Client: How does my starting minibinder sit on molybdopterin converting factor subunit 1 from Alicyclobacillus?

The target is MQLRIALFANLREHFQTRELTLTVPNGTTVAQLLPILCEEYPEAKPSLEKVMVAVNQVLVPAQTVLQETDEIALLPPVGGGSPGLEENTRLRISPVPLVVEDAYRELEDVNHGGTVLFVGTVREWTRDRQTLYLSYEAYDPMALSQMHQIQQDVERQFPGITTLQWHRIGKLTPLDIAVICGASSPHRKQAFEAASLLIERLKKEVAIWKKEVYVDGDSVWQANAQSTDVDKI

The binder is SEEEIEKEMEGIYEIVKEMYEDYKEYLKELRGLAENLIKEMEEAMKEKDLKKVKEIKENLFQLFYIAFQQKIEEEANQ

The predicted pose of the binder on its target:
Amino acid sequence: MQLRIALFANLREHFQTRELTLTVPNGTTVAQLLPILCEEYPEAKPSLEKVMVAVNQVLVPAQTVLQETDEIALLPPVGGGSPGLEENTRLRISPVPLVVEDAYRELEDVNHGGTVLFVGTVREWTRDRQTLYLSYEAYDPMALSQMHQIQQDVERQFPGITTLQWHRIGKLTPLDIAVICGASSPHRKQAFEAASLLIERLKKEVAIWKKEVYVDGDSVWQANAQSTDVDKI
Amino acid sequence: SEEEIEKEMEGIYEIVKEMYEDYKEYLKELRGLAENLIKEMEEAMKEKDLKKVKEIKENLFQLFYIAFQQKIEEEANQ
Repeated sequence: MQLRIALFANLREHFQTRELTLTVPNGTTVAQLLPILCEEYPEAKPSLEKVMVAVNQVLVPAQTVLQETDEIALLPPVGGGSPGLEENTRLRISPVPLVVEDAYRELEDVNHGGTVLFVGTVREWTRDRQTLYLSYEAYDPMALSQMHQIQQDVERQFPGITTLQWHRIGKLTPLDIAVICGASSPHRKQAFEAASLLIERLKKEVAIWKKEVYVDGDSVWQANAQSTDVDKI
Repeated sequence: SEEEIEKEMEGIYEIVKEMYEDYKEYLKELRGLAENLIKEMEEAMKEKDLKKVKEIKENLFQLFYIAFQQKIEEEANQ
């Protein structure tokens, strides 16, 4: 039987298509589908590891038998497959308060004379509205993977630099620290440039959402991509 | 406590519903999957199954992330 398989996210880039057509034996299950794909596309094998499979708009068990008329979607694994991130103390999504001195200590290097920290805090007033609190949510495995990519890119652009990206999640009140982005380098100019680039890229690329709650009782989840806009704390 | 569990589930559901409204136009062929996952979350809440609610939240956040990327791609092509 011939299956049509929709691809999403980085799978589209790896296969350079939005859809695959695959011929499989009748009675093929979801569990059997992935090995067949790995045989047909051996270069894609790393990107197919632990993919999620949806059939007819439902996430299904591995023993589900596929039909030729099924709508099949492949979704990449959570976190983009970036092992070892839990030991990278310079990347953090934290449910507890961020401490500026801890971030500074993490950046210390005896050969670095310049350290720059951007510290984003919750403001009490935004235009004419008084903030009671902000709530932040993150898709943690994905957010950490994106922060890791940013770290690698910036440290490659500025050889010898050390960088840090910490973001708070949960409920924050005015003056609470939402984000720390920092860099230490032998000379101050690169540290300033790197710190600026870190916060700009984190704002643009990292999967973090926010809800603003105001004193007048207006509690609204904000529409659009505001959860990714760290500079608007 | 049971009250704290219900409050946590209701908080998760509120977040999920708002994000669905923000991203539904960018979900495209994944929109039906997102809607079905929200229905599954509603059923898990009736059963007071916080573990299941959290599991479904993770699946929905992945879909909202894909929708967010599709939104950015569309805006970059304008």

Consultant: All three helices take part. In the first, Met19 and Tyr23 rest on target Trp209. In the second, Leu33 nestles against target Ala54, Gln57, Val58 and Leu59. The third sets Phe61 against target Tyr139 and Tyr65 against target Met142. All structures and binding changes here are computed, not measured.

Client: Is I72D something I'd regret ordering, binding-wise?

Consultant: Not really; predicted binding is about unchanged. Ile72, in the binder's third helix, has no lasting contact to lose, and aspartate only grazes target Gln226. The starting design remains the current lead.

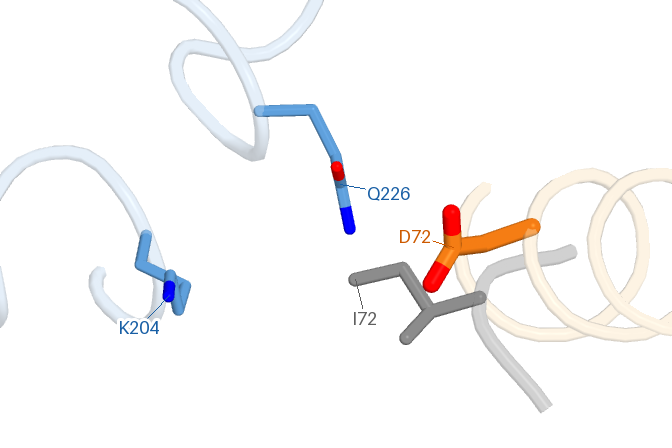
I72D near target Lys204 and Gln226, with the old side chain gray, the new one orange and target residues blue. Each close-up shows one of several predicted models, with close polar atoms joined by dashes; only those that persist from model to model count as bonds in the text.

Client: Does M19Y give better affinity than the current lead has?

Consultant: Yes, better predicted affinity, so it is kept. Methionine leans on target Trp209; in a shifted pose, tyrosine meets target Ala207 and hydrogen-bonds to Asn224 and the Val206 backbone. These bonds may outweigh the one lost between binder Tyr23 and target Trp209.

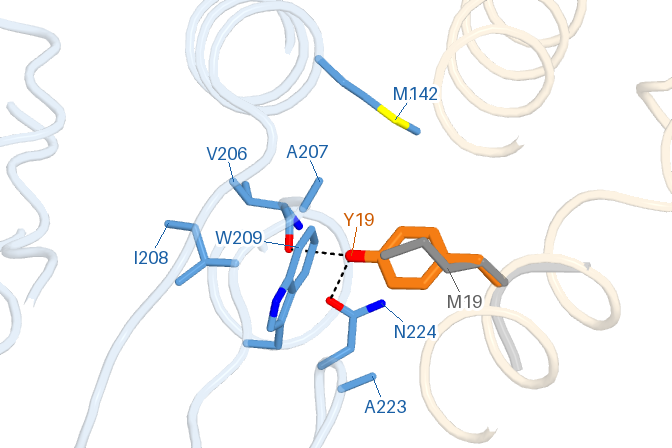
M19Y near target Val206, Ala207, Trp209 and Asn224, with the old binder laid onto the new pose.

Client: Tell me if Q62V compromises binding.

Consultant: No, modelled binding is intact, though no better, so the lead stands. In the third helix, valine keeps glutamine's contacts with target Met52 and Val78, and swaps a hydrogen bond to the Pro76 backbone for nonpolar contact, apparently an even trade.

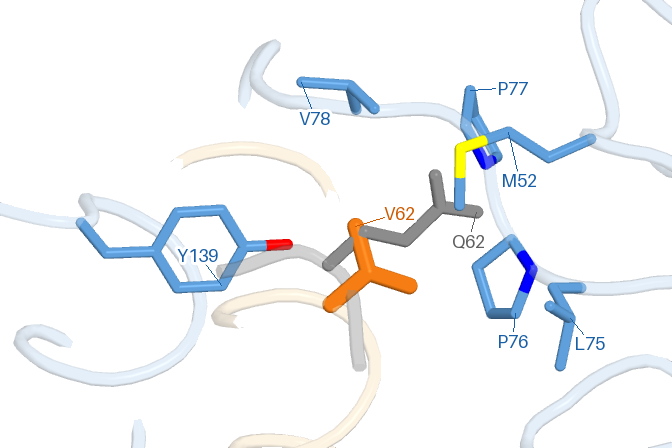
Q62V near target Met52, Pro76 and Val78.

Client: What is the expected affinity change for Y65H?

Consultant: A predicted increase, making this design the current lead. Both rings lie against target Pro141, Met142 and Ser145 and hydrogen-bond to that serine, so the contacts don't explain the gain.

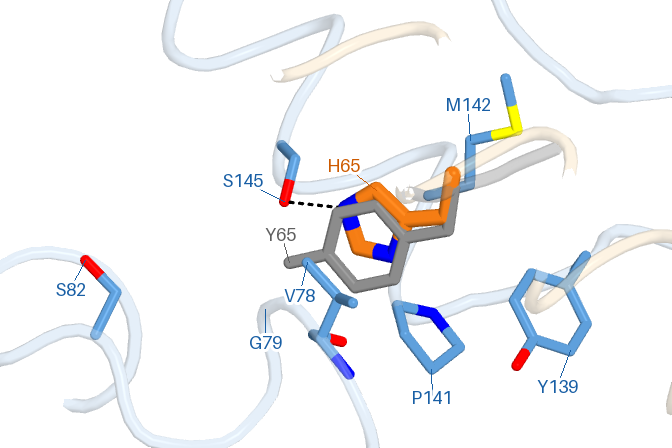
Y65H near target Pro141, Met142 and Ser145.

Client: Would I regret ordering L33R with E73R?

Consultant: Probably; predicted binding gets far worse. Binder Glu73 sits near the like-charged target Glu13, but neither new arginine finds a stable partner. The pose moves, and binder Leu30 and Asn36 lose contacts too. I suspect the charge replacing Leu33 on its largely hydrophobic patch, though neither mutation is tested alone.

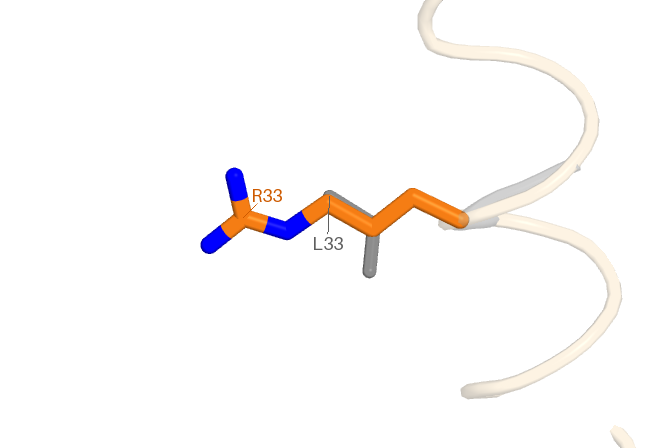
L33R, with the old binder laid onto the new pose and no target residue close enough to draw.

Client: Do N59Y and F68W together beat the current lead on affinity?

Consultant: Yes, computed affinity is better, and both carry forward. Binder Tyr59 adds target Val78 to its neighbours Met52 and Leu59, while binder Trp68 adds target Met142 to Ser145, Gln146 and Gln149. The larger side chains plausibly bury more hydrophobic surface, but the credit can't be divided.

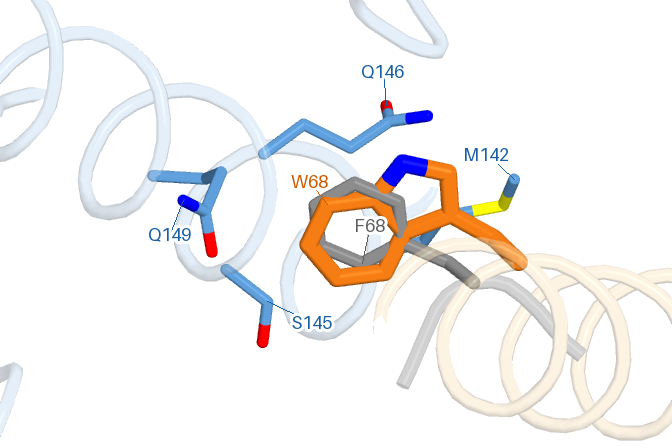
F68W near target Met142, Ser145, Gln146 and Gln149.

Client: Tell me if E18D with L33H compromises binding.

Consultant: Yes, predicted binding suffers. In the binder's first helix, the shorter Asp18 only brushes target Gln226, where glutamate rests. Binder His33 keeps target Gln57 but gives up Ala54, Val58 and Leu59, perhaps because a polar ring suits them poorly.

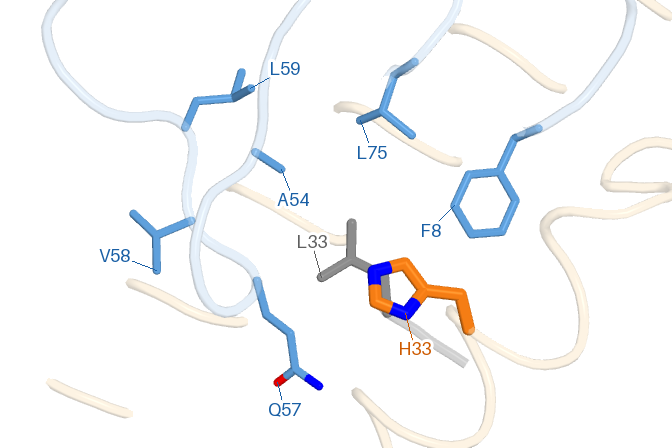
L33H near target Ala54, Gln57, Val58 and Leu59.

Client: What affinity change is expected from Q62V on the current lead?

Consultant: A predicted increase this time, so it stays. Valine again touches target Met52, Pro76 and Val78, forfeiting glutamine's hydrogen bonds, while binder Tyr19 gains one to target Asn224. The binder now carries Tyr59, His65 and Trp68, and that setting may favor a compact hydrophobic residue.

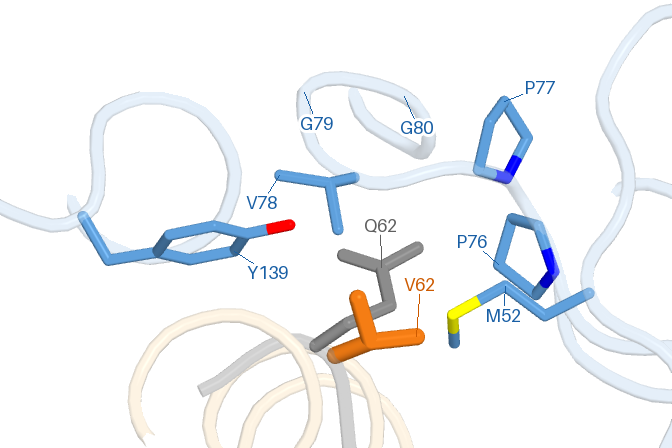
Q62V near target Met52, Pro76, Pro77, Val78 and Tyr139.

Client: Is E29Y an order I'd regret?

Consultant: Probably; modelled binding gets far worse. Binder Glu29, in a loop, touches target Phe8 and bonds through its backbone to target Gln57. Tyrosine reaches target Ala6 but drops that bond, the pose shifts, and binder Lys7 loses its salt bridge to target Asp218.

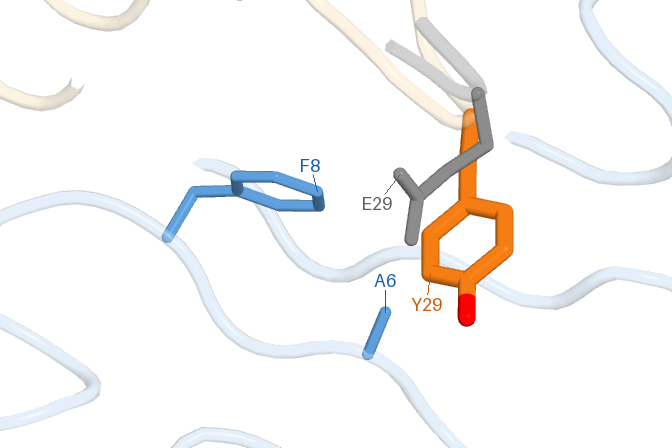
E29Y near target Ala6 and Phe8, with the old binder laid onto the new pose.

Client: Does L33T with H65W give better affinity than the current lead?

Consultant: No, far poorer predicted affinity. Threonine retains only target Gln57 of leucine's partners. Tryptophan keeps histidine's hydrogen bond to target Ser145 but loses touch with Gly81. Either mutation could contribute.

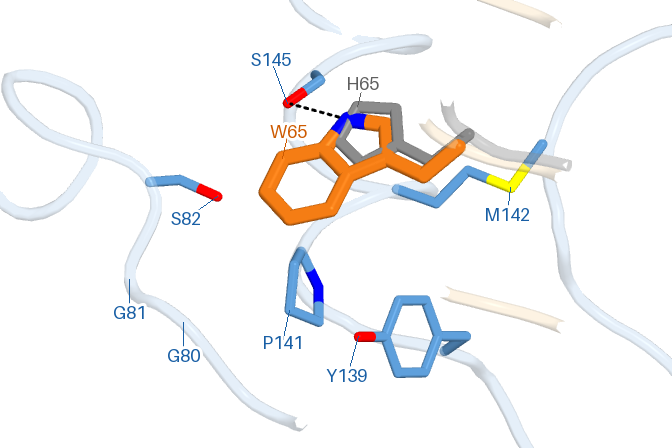
H65W near target Gly81, Pro141, Met142 and Ser145.

Client: Tell me if H65W compromises binding when paired with E58D.

Consultant: Yes, computed binding weakens. Binder Asp58 touches target Val78 just as glutamate does, while tryptophan again loses target Gly81, and binder Tyr19 parts from target Asn224. With histidine also outdoing tyrosine, position 65 may prefer a small ring, although H65W is never isolated.

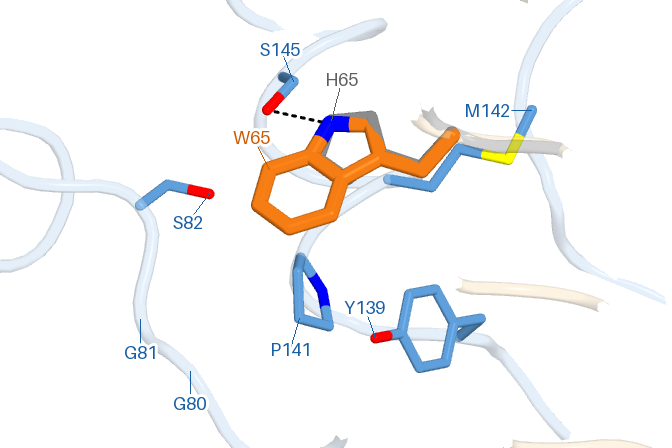
H65W beside target Gly81, Tyr139, Met142 and Ser145.

Client: What is the expected affinity change for E18D with F61D?

Consultant: A large predicted decrease. Binder Asp18 lets go of target Ala223. Binder Phe61 lies against target Tyr139 and Trp209, whereas aspartate reaches only the tyrosine, and binder Lys57 loses its salt bridge to target Glu137. A small charged group probably suits those aromatic neighbours badly.

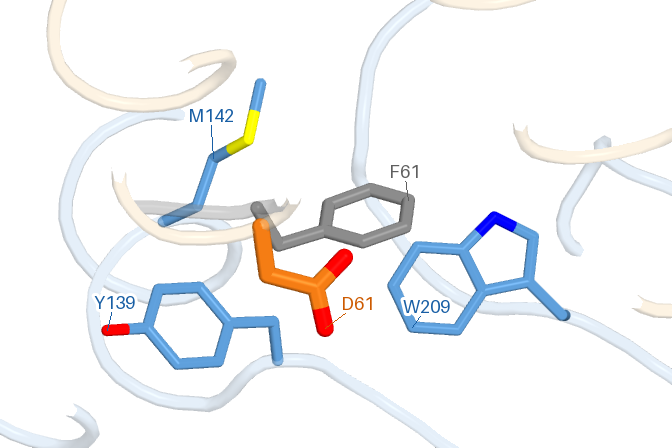
F61D near target Tyr139, Met142 and Trp209.

Client: Would I regret G32S with F61Y?

Consultant: Probably; predicted binding gets far worse. In the binder's second helix, Ser32 touches target Gln57 without glycine's backbone hydrogen bond. Binder Tyr61 keeps both aromatic partners, but binder Ile15, Lys57 and Phe64 lose contacts. One or both sites may have little spare room.

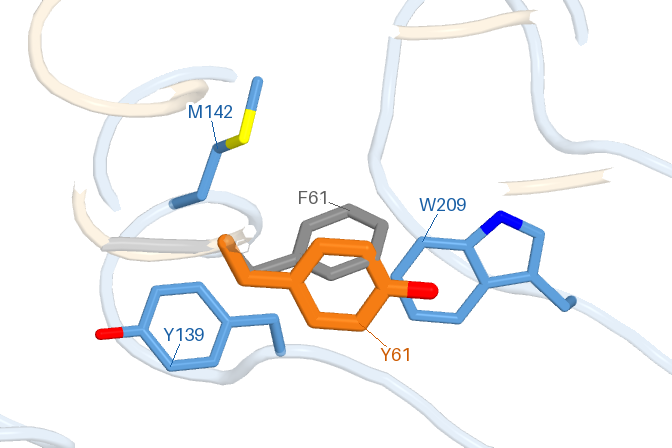
F61Y near target Tyr139, Met142 and Trp209.

Client: Does Y59F improve on the current lead's affinity?

Consultant: No, modelled affinity is about equal, so tyrosine stays. Both rings cover target Met52, Leu59 and Val78, suggesting the hydroxyl adds little.

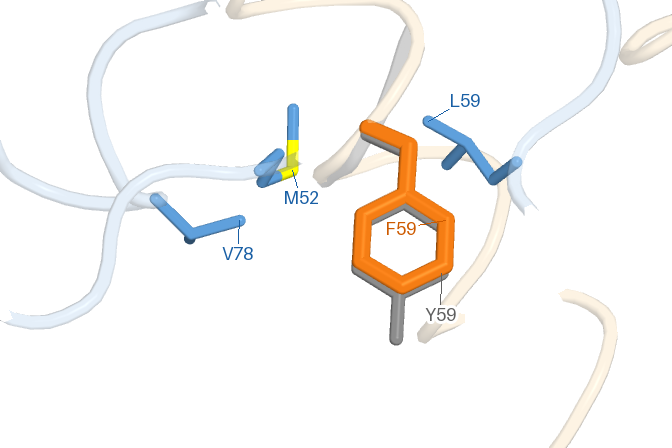
Y59F near target Met52, Leu59 and Val78.

Client: Tell me if K57R with F61R compromises binding.

Consultant: Yes, severely, in the prediction. Both arginines form salt bridges with target Glu137, but Arg57 loses lysine's contact with target Trp209. Binder Arg61 still meets target Tyr139 and Trp209; placing a charge against those rings may cost more than the added bridge returns.

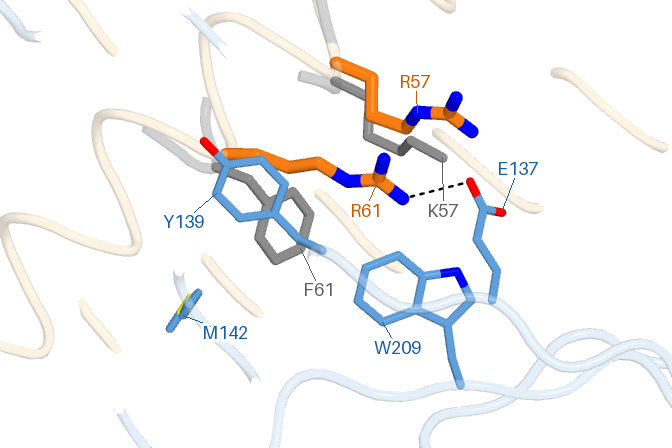
F61R and K57R near target Glu137, Tyr139 and Trp209.

Client: What affinity change should I expect from E29W?

Consultant: A large predicted decrease. Tryptophan trades target Phe8 for Ala6, the pose moves, and binder Lys7 again separates from target Asp218. The backbone bond to target Gln57 survives, so bulk displacing the binder better explains both aromatic mutations here.

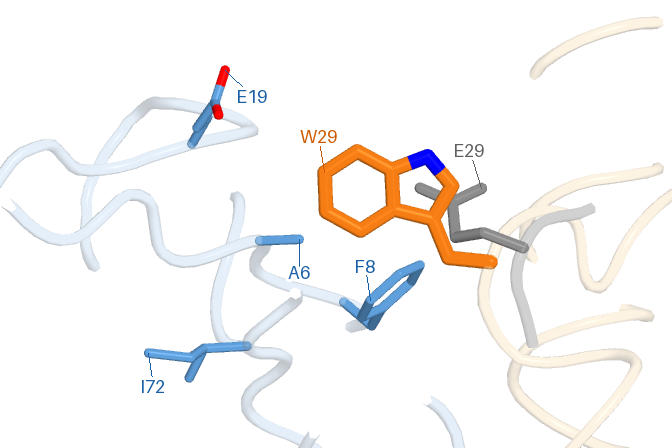
E29W near target Ala6 and Phe8, with the old binder laid onto the new pose.

Client: Is L33N with I72Q something I'd regret?

Consultant: Probably; computed binding gets far worse. Binder Asn33 abandons leucine's patch and only skims target Phe8, while binder Gln72 loosens isoleucine's contact with target Gln149. Since position 72 tolerates aspartate in the starting design, losing Leu33 is the likelier cause.

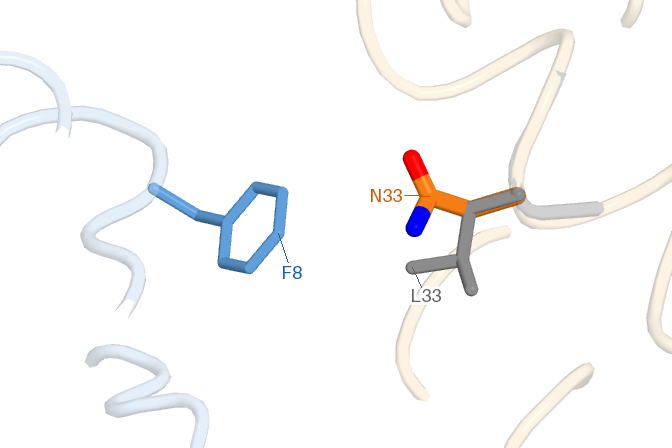
L33N near target Phe8, with the old binder laid onto the new pose.

Client: Which design comes out best overall?

Consultant: The one carrying M19Y, N59Y, Q62V, Y65H and F68W, predicted to bind far better than the start, with a confidently modelled interface.

Its sequence is SEEEIEKEMEGIYEIVKEYYEDYKEYLKELRGLAENLIKEMEEAMKEKDLKKVKEIKEYLFVLFHIAWQQKIEEEANQ

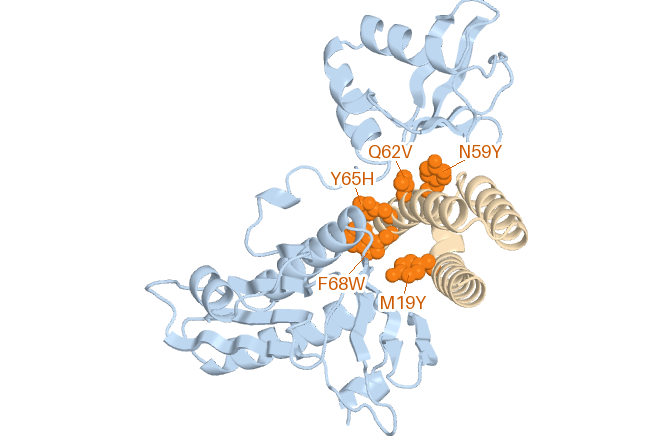
The final complex, with the target pale blue, the binder pale orange and side chains that differ from the start as orange spheres.

Client: What does this target want from a binder?

Consultant: The predictions favor hydrophobic anchors: Leu33 against target Ala54, Val58 and Leu59, and Phe61 against target Tyr139 and Trp209. Every design replacing either fares worse, though each includes a second mutation.

Around these, they favor Tyr19 hydrogen-bonding to target Asn224, a compact His65 by target Ser145 and, in the later setting, Val62 on target Met52, Pro76 and Val78. Aromatic Tyr59 near target Met52 and Trp68 near target Met142 help as a pair, and phenylalanine serves about equally at 59.

They argue against bulky aromatics at binder positions 29 and 65, polar or charged replacements at 33 and 61, and even the modest-looking combination of G32S and F61Y.